Researcher: The target is a nuclear transport factor 2 family protein from Agromyces: MNRNSTTSEHPVVAKAMEAMAAHDARSLAALFADLGSVEDENERHIGARAIRRWFAATPPIEHELLREYAFGPEVELVARAHGDYPQSPLSFRYRFTIDGERIRTLRISLL

The starting nanobody, numbered sequentially along its chain, is: QVQLQESGGGLVQAGGSLRLTCALSERNDNLVTLGWFRQPPGKEREFVASLRIPDGIPHYTDSVKGRFTISRDNAENTLYLQMNSLKTEDTAVYYCAAVVLDEDDDTYRPLYWGQGTQVTVSS

Co-folded model of the target and the binder:
């Protein structure tokens, strides 16, 4: 039986998606562990200040969650992203690594 | 489908060691993550350790760090959990698990489980 259908074991992932939906860079960055990072477009943004700057520069995006799974500290979401950009909508994979109640890493890749 | 078969469980005294083995039925080029979970008596199944494929990055739950080591033998298609300095709270049914990439739908990550092997740590 496949158990990759929920993120309830790691509430911080839901909080991250809520912060992104609100376009709230400060709240998003606060969810990361010390020296936590985001990797997006082959660039790595380390620490709360860098993560805030990275996210503030992104356009507002509405996510349509397509799939999710968790395996221990690893959580992966596949979502269709709708926003003010020419190729909208696009599907992205959001891969979180969780450390306690914080995000250690978030890697975003285009499907 | 991936089939998983655990072995190596048993009765051991606190402070002792056991090595769990998980045989995968066949080589699978779509493996994403391999890992171990456990279900203590009367409790929900909980994460123990994982190994990300192909780079081999391990993760451990805090209560086993420094005592348990996850490893893989690619040639034998086998996952191991070396458990040292065992404590009575490590008593559980241990399950091997595998996450694979679905060839037909790359948004889907099927998860496969073994049957479990009992580890009992006596004081």
């Amino acid at each position: 039986m496949n158990r990759n259908s929920t993120t309830s074991e790691h509430p911080v992932v839901a909080k991250a998606m809520e912060a992104m939906a609100a376009h709230d860079a400060r709240s998003l960055a606060a969810l990361f562990a010390d020296l936590g990072s985001v990797e997006d477009e082959n660039e790595r943004h380390i620490g709360a200040r860098a993560i805030r700057r990275w996210f503030a520069a992104t356009p507002p995006i509405e996510h349509e969650l397509l799939r999710e799974y968790a395996f221990g500290p690893e959580v992966e979401l596949v979502a269709r992203a709708h926003g003010d950009y020419p190729q909208s909508p696009l599907s992205f994979r959001y891969r979180f690594t969780i450390d306690g109640e914080r995000i250690r890493t978030l890697r975003i890749s285009l499907l | 489908q991936v089939q998983l078969q655990e072995s190596g469980g048993g009765l051991v005294q606190a402070g002792g060691s056991l090595r769990l083995t998980c045989a995968l039925s066949e080589r699978n080029d779509n493996l994403v993550t391999l890992g171990w979970f456990r279900q203590p008596p009367g409790k929900e199944r909980e994460f123990v350790a994982s190994l990300r494929i192909p780079d081999g990055i391990p993760h451990y739950t805090d209560s086993v760090k420094g005592r348990f080591t996850i490893s893989r033998d690619n040639a034998e298609n086998t996952l191991y959990l070396q458990m040292n300095s065992l404590k009575t709270e490590d008593t559980a049914v241990y399950y091997c698990a595998a996450v694979v990439l679905d060839e037909d739908d790359d948004t889907y990550r099927p998860l496969y489980w073994g049957q479990g092997t009992q580890v009992t740590v006596s004081s």

All structures and binding effects here are computed predictions, not experimental measurements.

Does the binder attach better after p.Ser50Ile, in CDR2?

Modeller: No, it is predicted to attach less well. Binder Ser50 rests against target Phe71, and with isoleucine there is no reliable bound pose. A larger, branched side chain may crowd that ring. The starting design remains the running best.

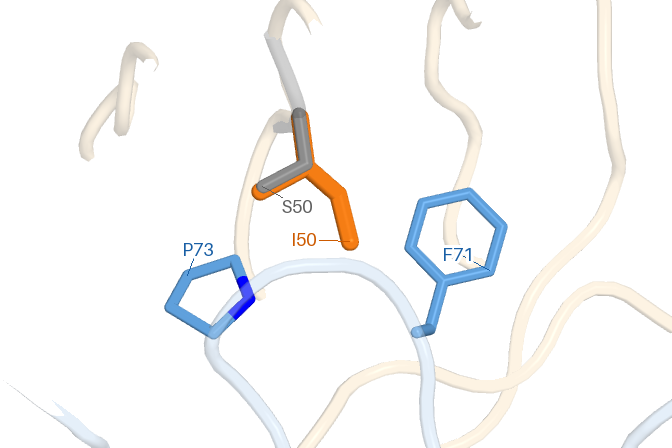
Close-up of p.Ser50Ile laid onto the earlier pose, with the old side chain gray, the new one orange, and target Phe71 and Pro73 blue. The close-ups each come from a single predicted structure, whose polar contacts are dashed; the text follows the consensus of the predictions, so the two can differ.

Researcher: What do p.Ala97Lys and p.Pro110Glu, together in CDR3, do to binding?

Modeller: They weaken predicted binding, and neither is kept. Binder Ala97 touches target Phe71, while binder Pro110 has no steady partner. The variant cannot be placed confidently. Burying a long, charged lysine beside the ring could be costly, but this trial cannot separate the two substitutions.

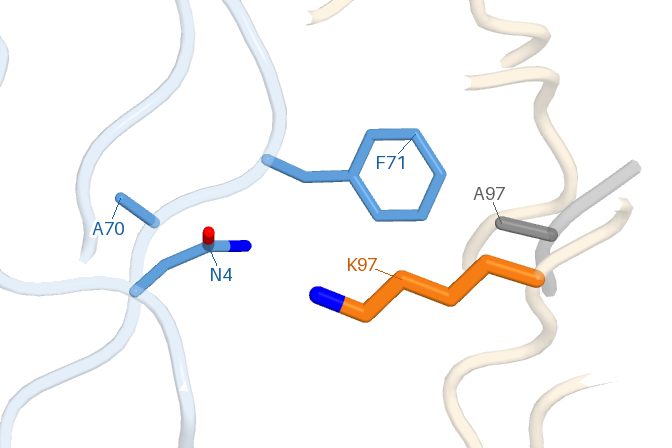
Close-up of p.Ala97Lys with target Asn4, Ala70 and Phe71.

Researcher: What verdict would you give p.His59Asn, in CDR2?

Modeller: Neutral; predicted binding is about flat. Asparagine keeps histidine's contact with target Pro73 and adds a hydrogen bond to target Glu74. Binder Arg52 also comes against target Arg95, so repulsion between positive charges may offset that bond. The running best is unchanged.

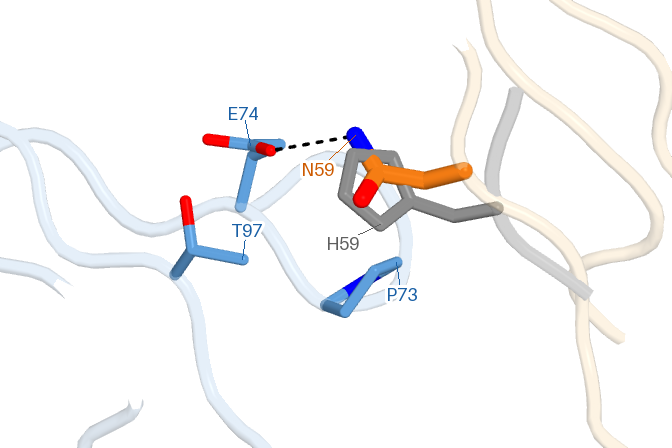
Close-up of p.His59Asn with target Pro73, Glu74 and Thr97.

Researcher: Which direction does binding move with p.Pro110Tyr?

Modeller: Upward, in the prediction, making this the running best. Neither proline nor tyrosine holds a steady target contact here. Nearby, binder Thr107 gains packing against target Leu111, and binder Tyr108 gains a hydrogen bond to target Arg67, which loses its salt bridge to binder Asp105. The benefit may be indirect, with CDR3 settling differently without proline's backbone constraint.

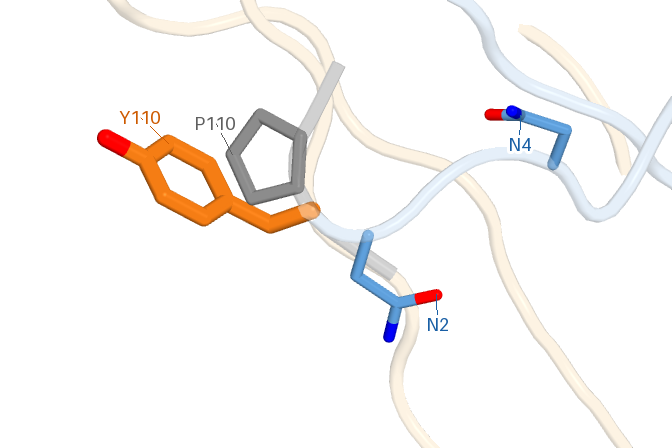
Close-up of p.Pro110Tyr with target Asn2 and Asn4.

Researcher: Assume p.Asp106Glu is introduced in CDR3. Is binding predicted to drop?

Modeller: Yes, it is predicted to drop, so aspartate stays. Binder Asp106 has a salt bridge and a backbone hydrogen bond with target Arg93. Glutamate loses both and lies against target Leu111, which binder Thr107 no longer touches. The charge is the same, so the extra length probably spoils the geometry.

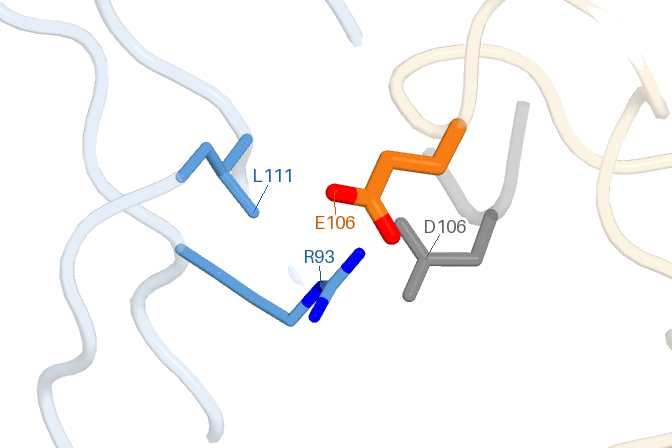
Close-up of p.Asp106Glu with target Arg93 and Leu111.

Researcher: Is p.Thr107Ile, next along the loop, something I'd regret ordering?

Modeller: Probably; predicted binding gets much worse, and it is dropped. Binder Thr107 fits against target Arg67, Val78 and Leu111, whereas the variant has no dependable pose. Isoleucine adds bulk and removes a hydroxyl, and either could matter on this partly charged surface.

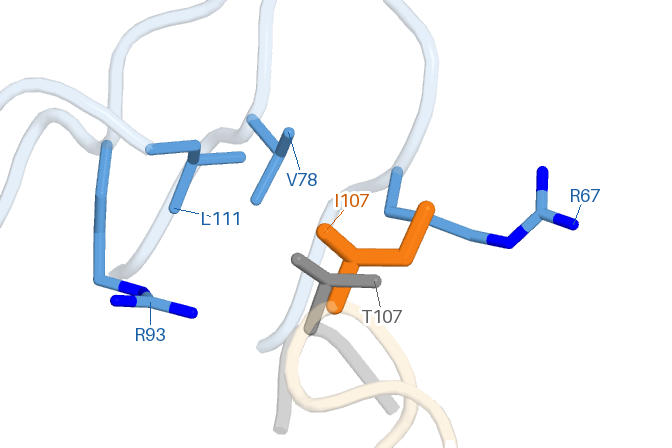
Close-up of p.Thr107Ile with target Arg67, Val78, Arg93 and Leu111.

Researcher: Does the binder attach better with p.Gly35Ser, in CDR1?

Modeller: No, it is predicted to attach far less well, so glycine stays. Binder Gly35 only grazes target Phe71, and serine leaves the binder's placement uncertain. Having no side chain, glycine may leave room that the ring needs.

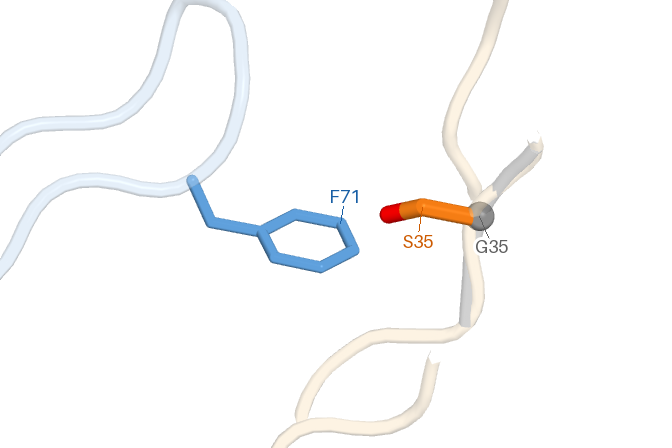
Close-up of p.Gly35Ser laid onto the earlier pose, with target Phe71.

Researcher: What do p.Arg52Tyr in CDR2 and p.Tyr110Pro in CDR3 do together?

Modeller: They strengthen predicted binding, and this becomes the running best. Binder Arg52 forms a salt bridge with target Glu74 but sits near the positive target Arg95 and Arg107. Tyrosine instead hydrogen-bonds to target Glu76 and Arg93 and lies against target Glu76 and Arg95. A neutral ring with a hydroxyl plausibly suits this patch of mixed charges.

The pose shifts: binder Val32 and Thr33 engage target Tyr69, and binder Phe37 reaches target Gly72, while binder Asp106 releases target Arg93 and binder Thr107 leaves target Val78. Binder position 110 still has no steady contact. With proline restored, binder Tyr52 is the only difference from the start, so it accounts for the gain over that design.

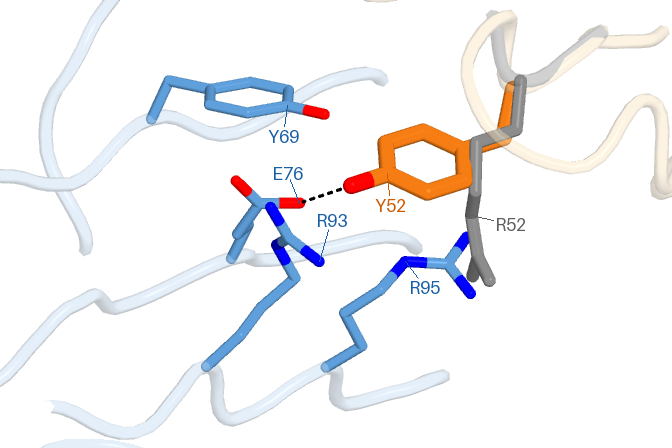
Close-up of p.Arg52Tyr, the old binder laid onto the new pose, with target Tyr69, Glu76, Arg93 and Arg95.

Researcher: What is your verdict on p.Arg109Asp with p.Leu111Met, both in CDR3?

Modeller: Unfavourable; predicted binding falls sharply, and neither is kept. At binder position 109, aspartate turns a like-charge encounter with target Arg67 into a salt bridge and still touches target Tyr69. Binder Met111 meets target Phe71 as leucine does, and binder Leu101 gains contact with target Arg67. These contacts do not explain the loss.

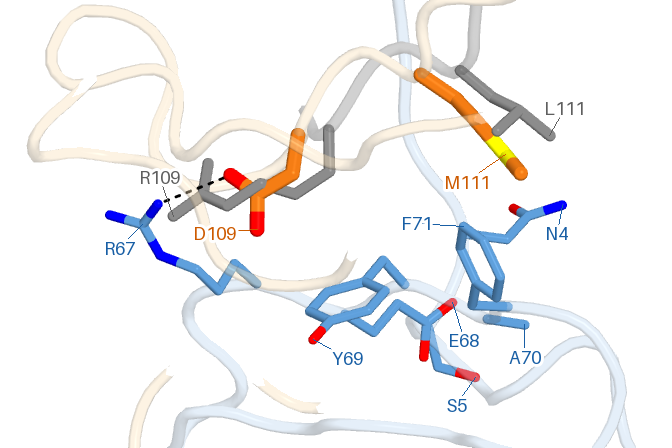
Close-up of p.Arg109Asp and p.Leu111Met with target residues including Arg67, Tyr69 and Phe71.

Researcher: Which way does binding move with p.Tyr108His, in CDR3?

Modeller: Downward, as modelled, so tyrosine stays. Binder Tyr108 leans on target Ser5, while histidine just brushes target Arg67. The pose shifts, adding polar contacts that include a salt bridge from binder Asp105 to target Arg67. However, binder Val32 and Thr33 lose their links to target Tyr69, and binder Phe37 leaves target Gly72. Those losses may outweigh the gains.

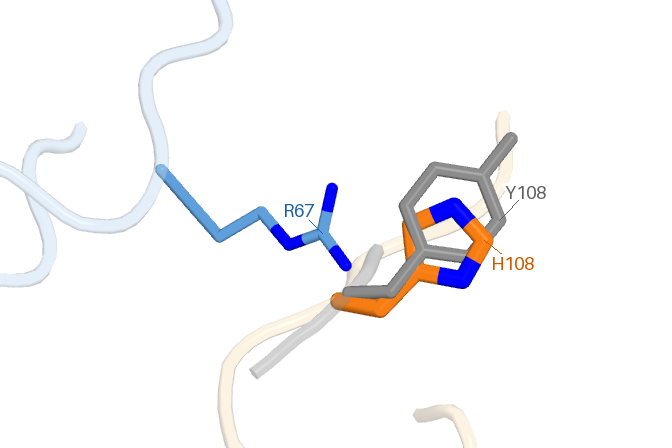
Close-up of p.Tyr108His, the old binder laid onto the new pose, with target Arg67.

Researcher: Suppose p.Gly35Leu is introduced. Is binding predicted to drop?

Modeller: Yes, steeply, and the running best stands. Glycine's light touch on target Phe71 gives way to no reliable pose. As with serine, lack of space is a likely cause.

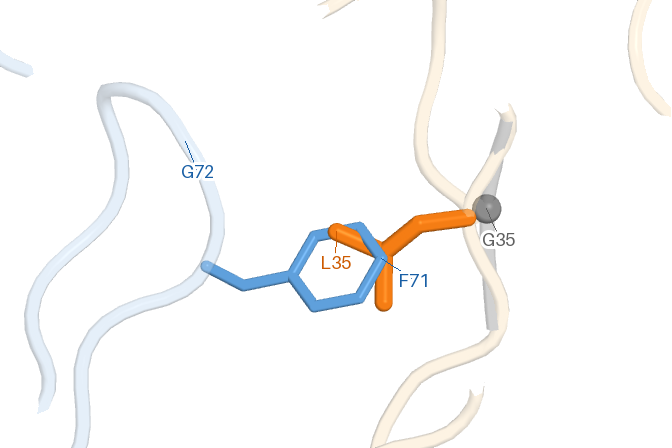
Close-up of p.Gly35Leu laid onto the earlier pose, with target Phe71 and Gly72.

Researcher: Would I regret ordering p.Gly35Met?

Modeller: Probably; computed binding gets far worse, again without a trustworthy pose, so glycine is retained. Small polar, branched and flexible side chains all fare badly here, suggesting that the space beside target Phe71 must stay open.

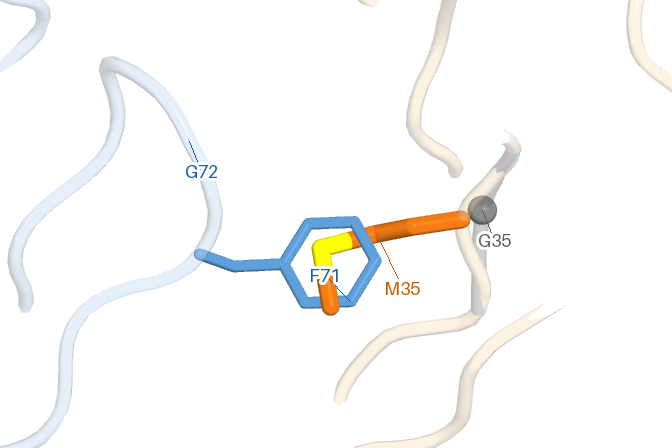
Close-up of p.Gly35Met laid onto the earlier pose, with target Phe71 and Gly72.

Researcher: Does the binder attach better after p.Leu111Gln in its CDR3?

Modeller: No, it is predicted to attach much less well, so leucine stays. Binder Leu111 presses against target Phe71, whereas glutamine only skims target Ala70 and Phe71. Binder Thr107 gains contact with target Leu66, but binder Tyr52 loses its bond to target Arg93 and binder His59 its packing against target Glu74. A polar amide is probably a poor cover for the hydrophobic ring.

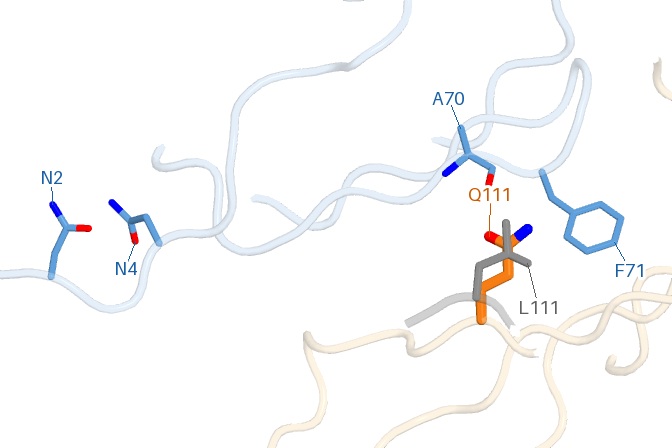
Close-up of p.Leu111Gln with target Asn2, Asn4, Ala70 and Phe71.

Researcher: What do p.Val99Leu and p.Arg109Tyr, both in CDR3, do to binding?

Modeller: They greatly weaken predicted binding and are dropped. Binder Leu99 keeps valine's contacts with target Tyr69 and Phe71. Binder Tyr109 keeps arginine's packing against target Arg67 and Tyr69 and adds a hydrogen bond to target Glu76. Yet binder Tyr52 loses its bonds to target Glu76 and Arg93, and binder Thr33 its bond to target Tyr69. Disturbing that network may be the cost, though neither substitution can be blamed alone.

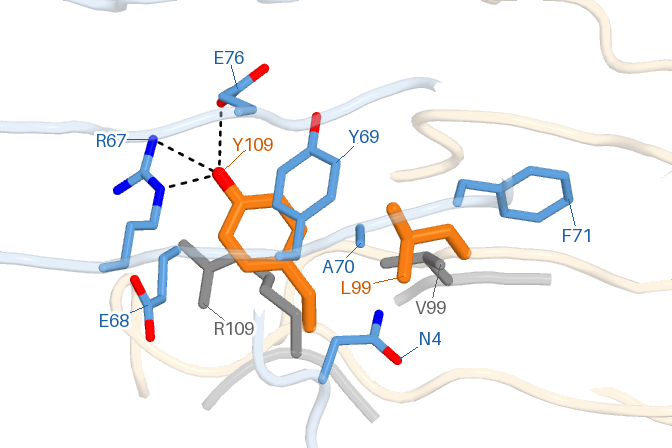
Close-up of p.Val99Leu and p.Arg109Tyr with target residues including Arg67, Tyr69, Phe71 and Glu76.

Researcher: What verdict would you give p.Tyr52Asp with p.Tyr108Leu?

Modeller: Unfavourable; modelled binding goes far down, and both tyrosines stay. Binder Asp52 trades tyrosine's hydrogen bonds and packing for salt bridges with target Arg95 and Arg107, but sits near the negative target Glu74. Binder position 108 moves from target Ser5 to Arg67. The pose shifts, losing contacts with target Tyr69 and Gly72. Either charge at binder position 52 seems to meet repulsion, although the leucine may also contribute.

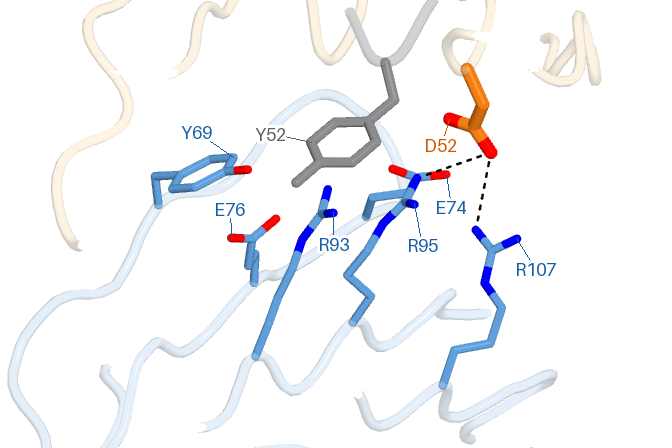
Close-up of p.Tyr52Asp with target residues including Glu74, Arg95 and Arg107.

Researcher: Which direction does binding take with p.Tyr108Asp?

Modeller: Sharply downward in the prediction, so it is not kept. Binder Tyr108 touches target Ser5, while the aspartate variant cannot be placed reliably. Together with histidine's result, this suggests the loop favours a large aromatic here, though that contact alone hardly explains the size of the loss.

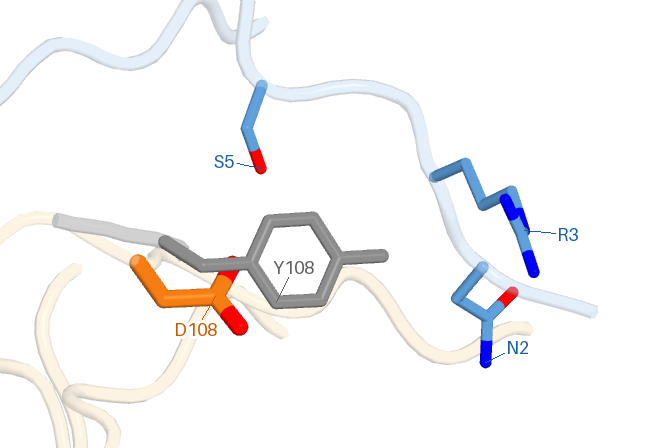
Close-up of p.Tyr108Asp laid onto the earlier pose, with target Asn2, Arg3 and Ser5.

Researcher: Assume p.Tyr52Asn is introduced. Is binding predicted to drop?

Modeller: Yes, it is predicted to drop a long way, and the running best holds. No convincing pose remains. Asparagine can form hydrogen bonds, but probably lacks tyrosine's reach to target Glu76 and Arg93 and its broad surface against target Arg95. Neutrality alone appears insufficient.

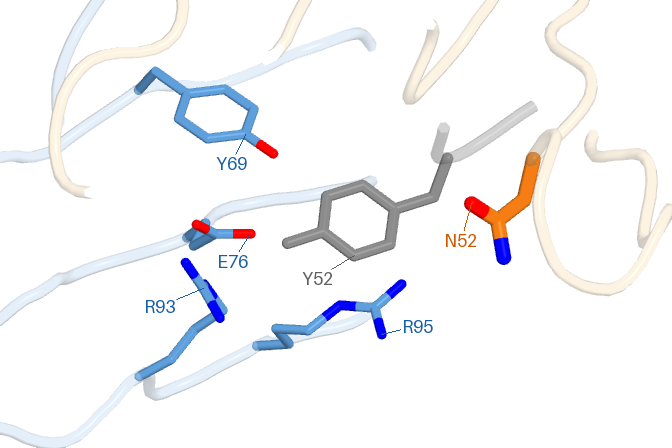
Close-up of p.Tyr52Asn with target Tyr69, Glu76, Arg93 and Arg95.

Researcher: Is p.Tyr112Gln, in CDR3, something I'd regret ordering?

Modeller: No, it improves predicted binding and becomes the running best. Neither residue has a steady target contact, but the pose shifts. Binder Thr33 gains packing against target Tyr69, and binder Leu101 and Tyr108 against target Arg67. The effect looks indirect, perhaps through how CDR3 settles.

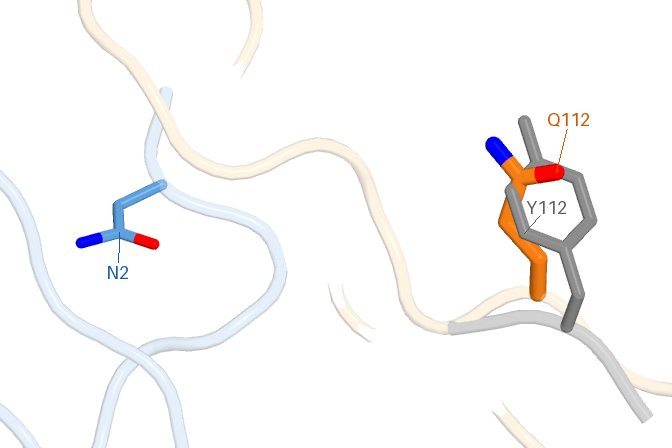
Close-up of p.Tyr112Gln with target Asn2.

Researcher: Which design is best overall?

Modeller: The one carrying p.Arg52Tyr and p.Tyr112Gln. Its predicted binding is far better than the start's, with a confidently modelled interface. Its sequence is: QVQLQESGGGLVQAGGSLRLTCALSERNDNLVTLGWFRQPPGKEREFVASLYIPDGIPHYTDSVKGRFTISRDNAENTLYLQMNSLKTEDTAVYYCAAVVLDEDDDTYRPLQWGQGTQVTVSS

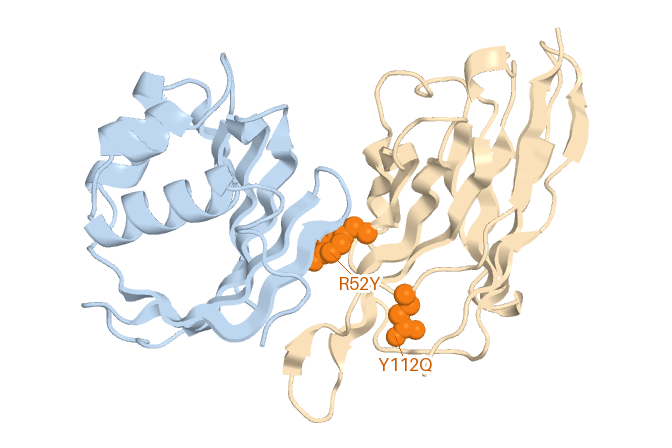
The whole final complex, target pale blue and binder pale orange, with the side chains from p.Arg52Tyr and p.Tyr112Gln as orange spheres.

Researcher: What does this target want from a binder?

Modeller: The predictions favour a snug pocket around target Phe71, lined by binder Thr33, Phe37, Phe47, Ser50, Ala97, Val99 and Leu111. In the binder, that means glycine at 35, small residues at 50 and probably 97, and hydrophobic leucine at 111. Binder Val32, Thr33 and Val99 hold the neighbouring target Tyr69.

They also favour tyrosines against the charged surface: binder Tyr52 meets target Glu76, Arg93 and Arg95, while binder Tyr108 ends up across target Arg67, Glu68, Tyr69 and Glu76. Elsewhere in the binder, they prefer aspartate to glutamate at 106, threonine to isoleucine at 107, and glutamine to tyrosine at 112. The predictions argue against crowding the pocket, shrinking binder Tyr52 or Tyr108, or assuming that a new salt bridge means stronger predicted binding.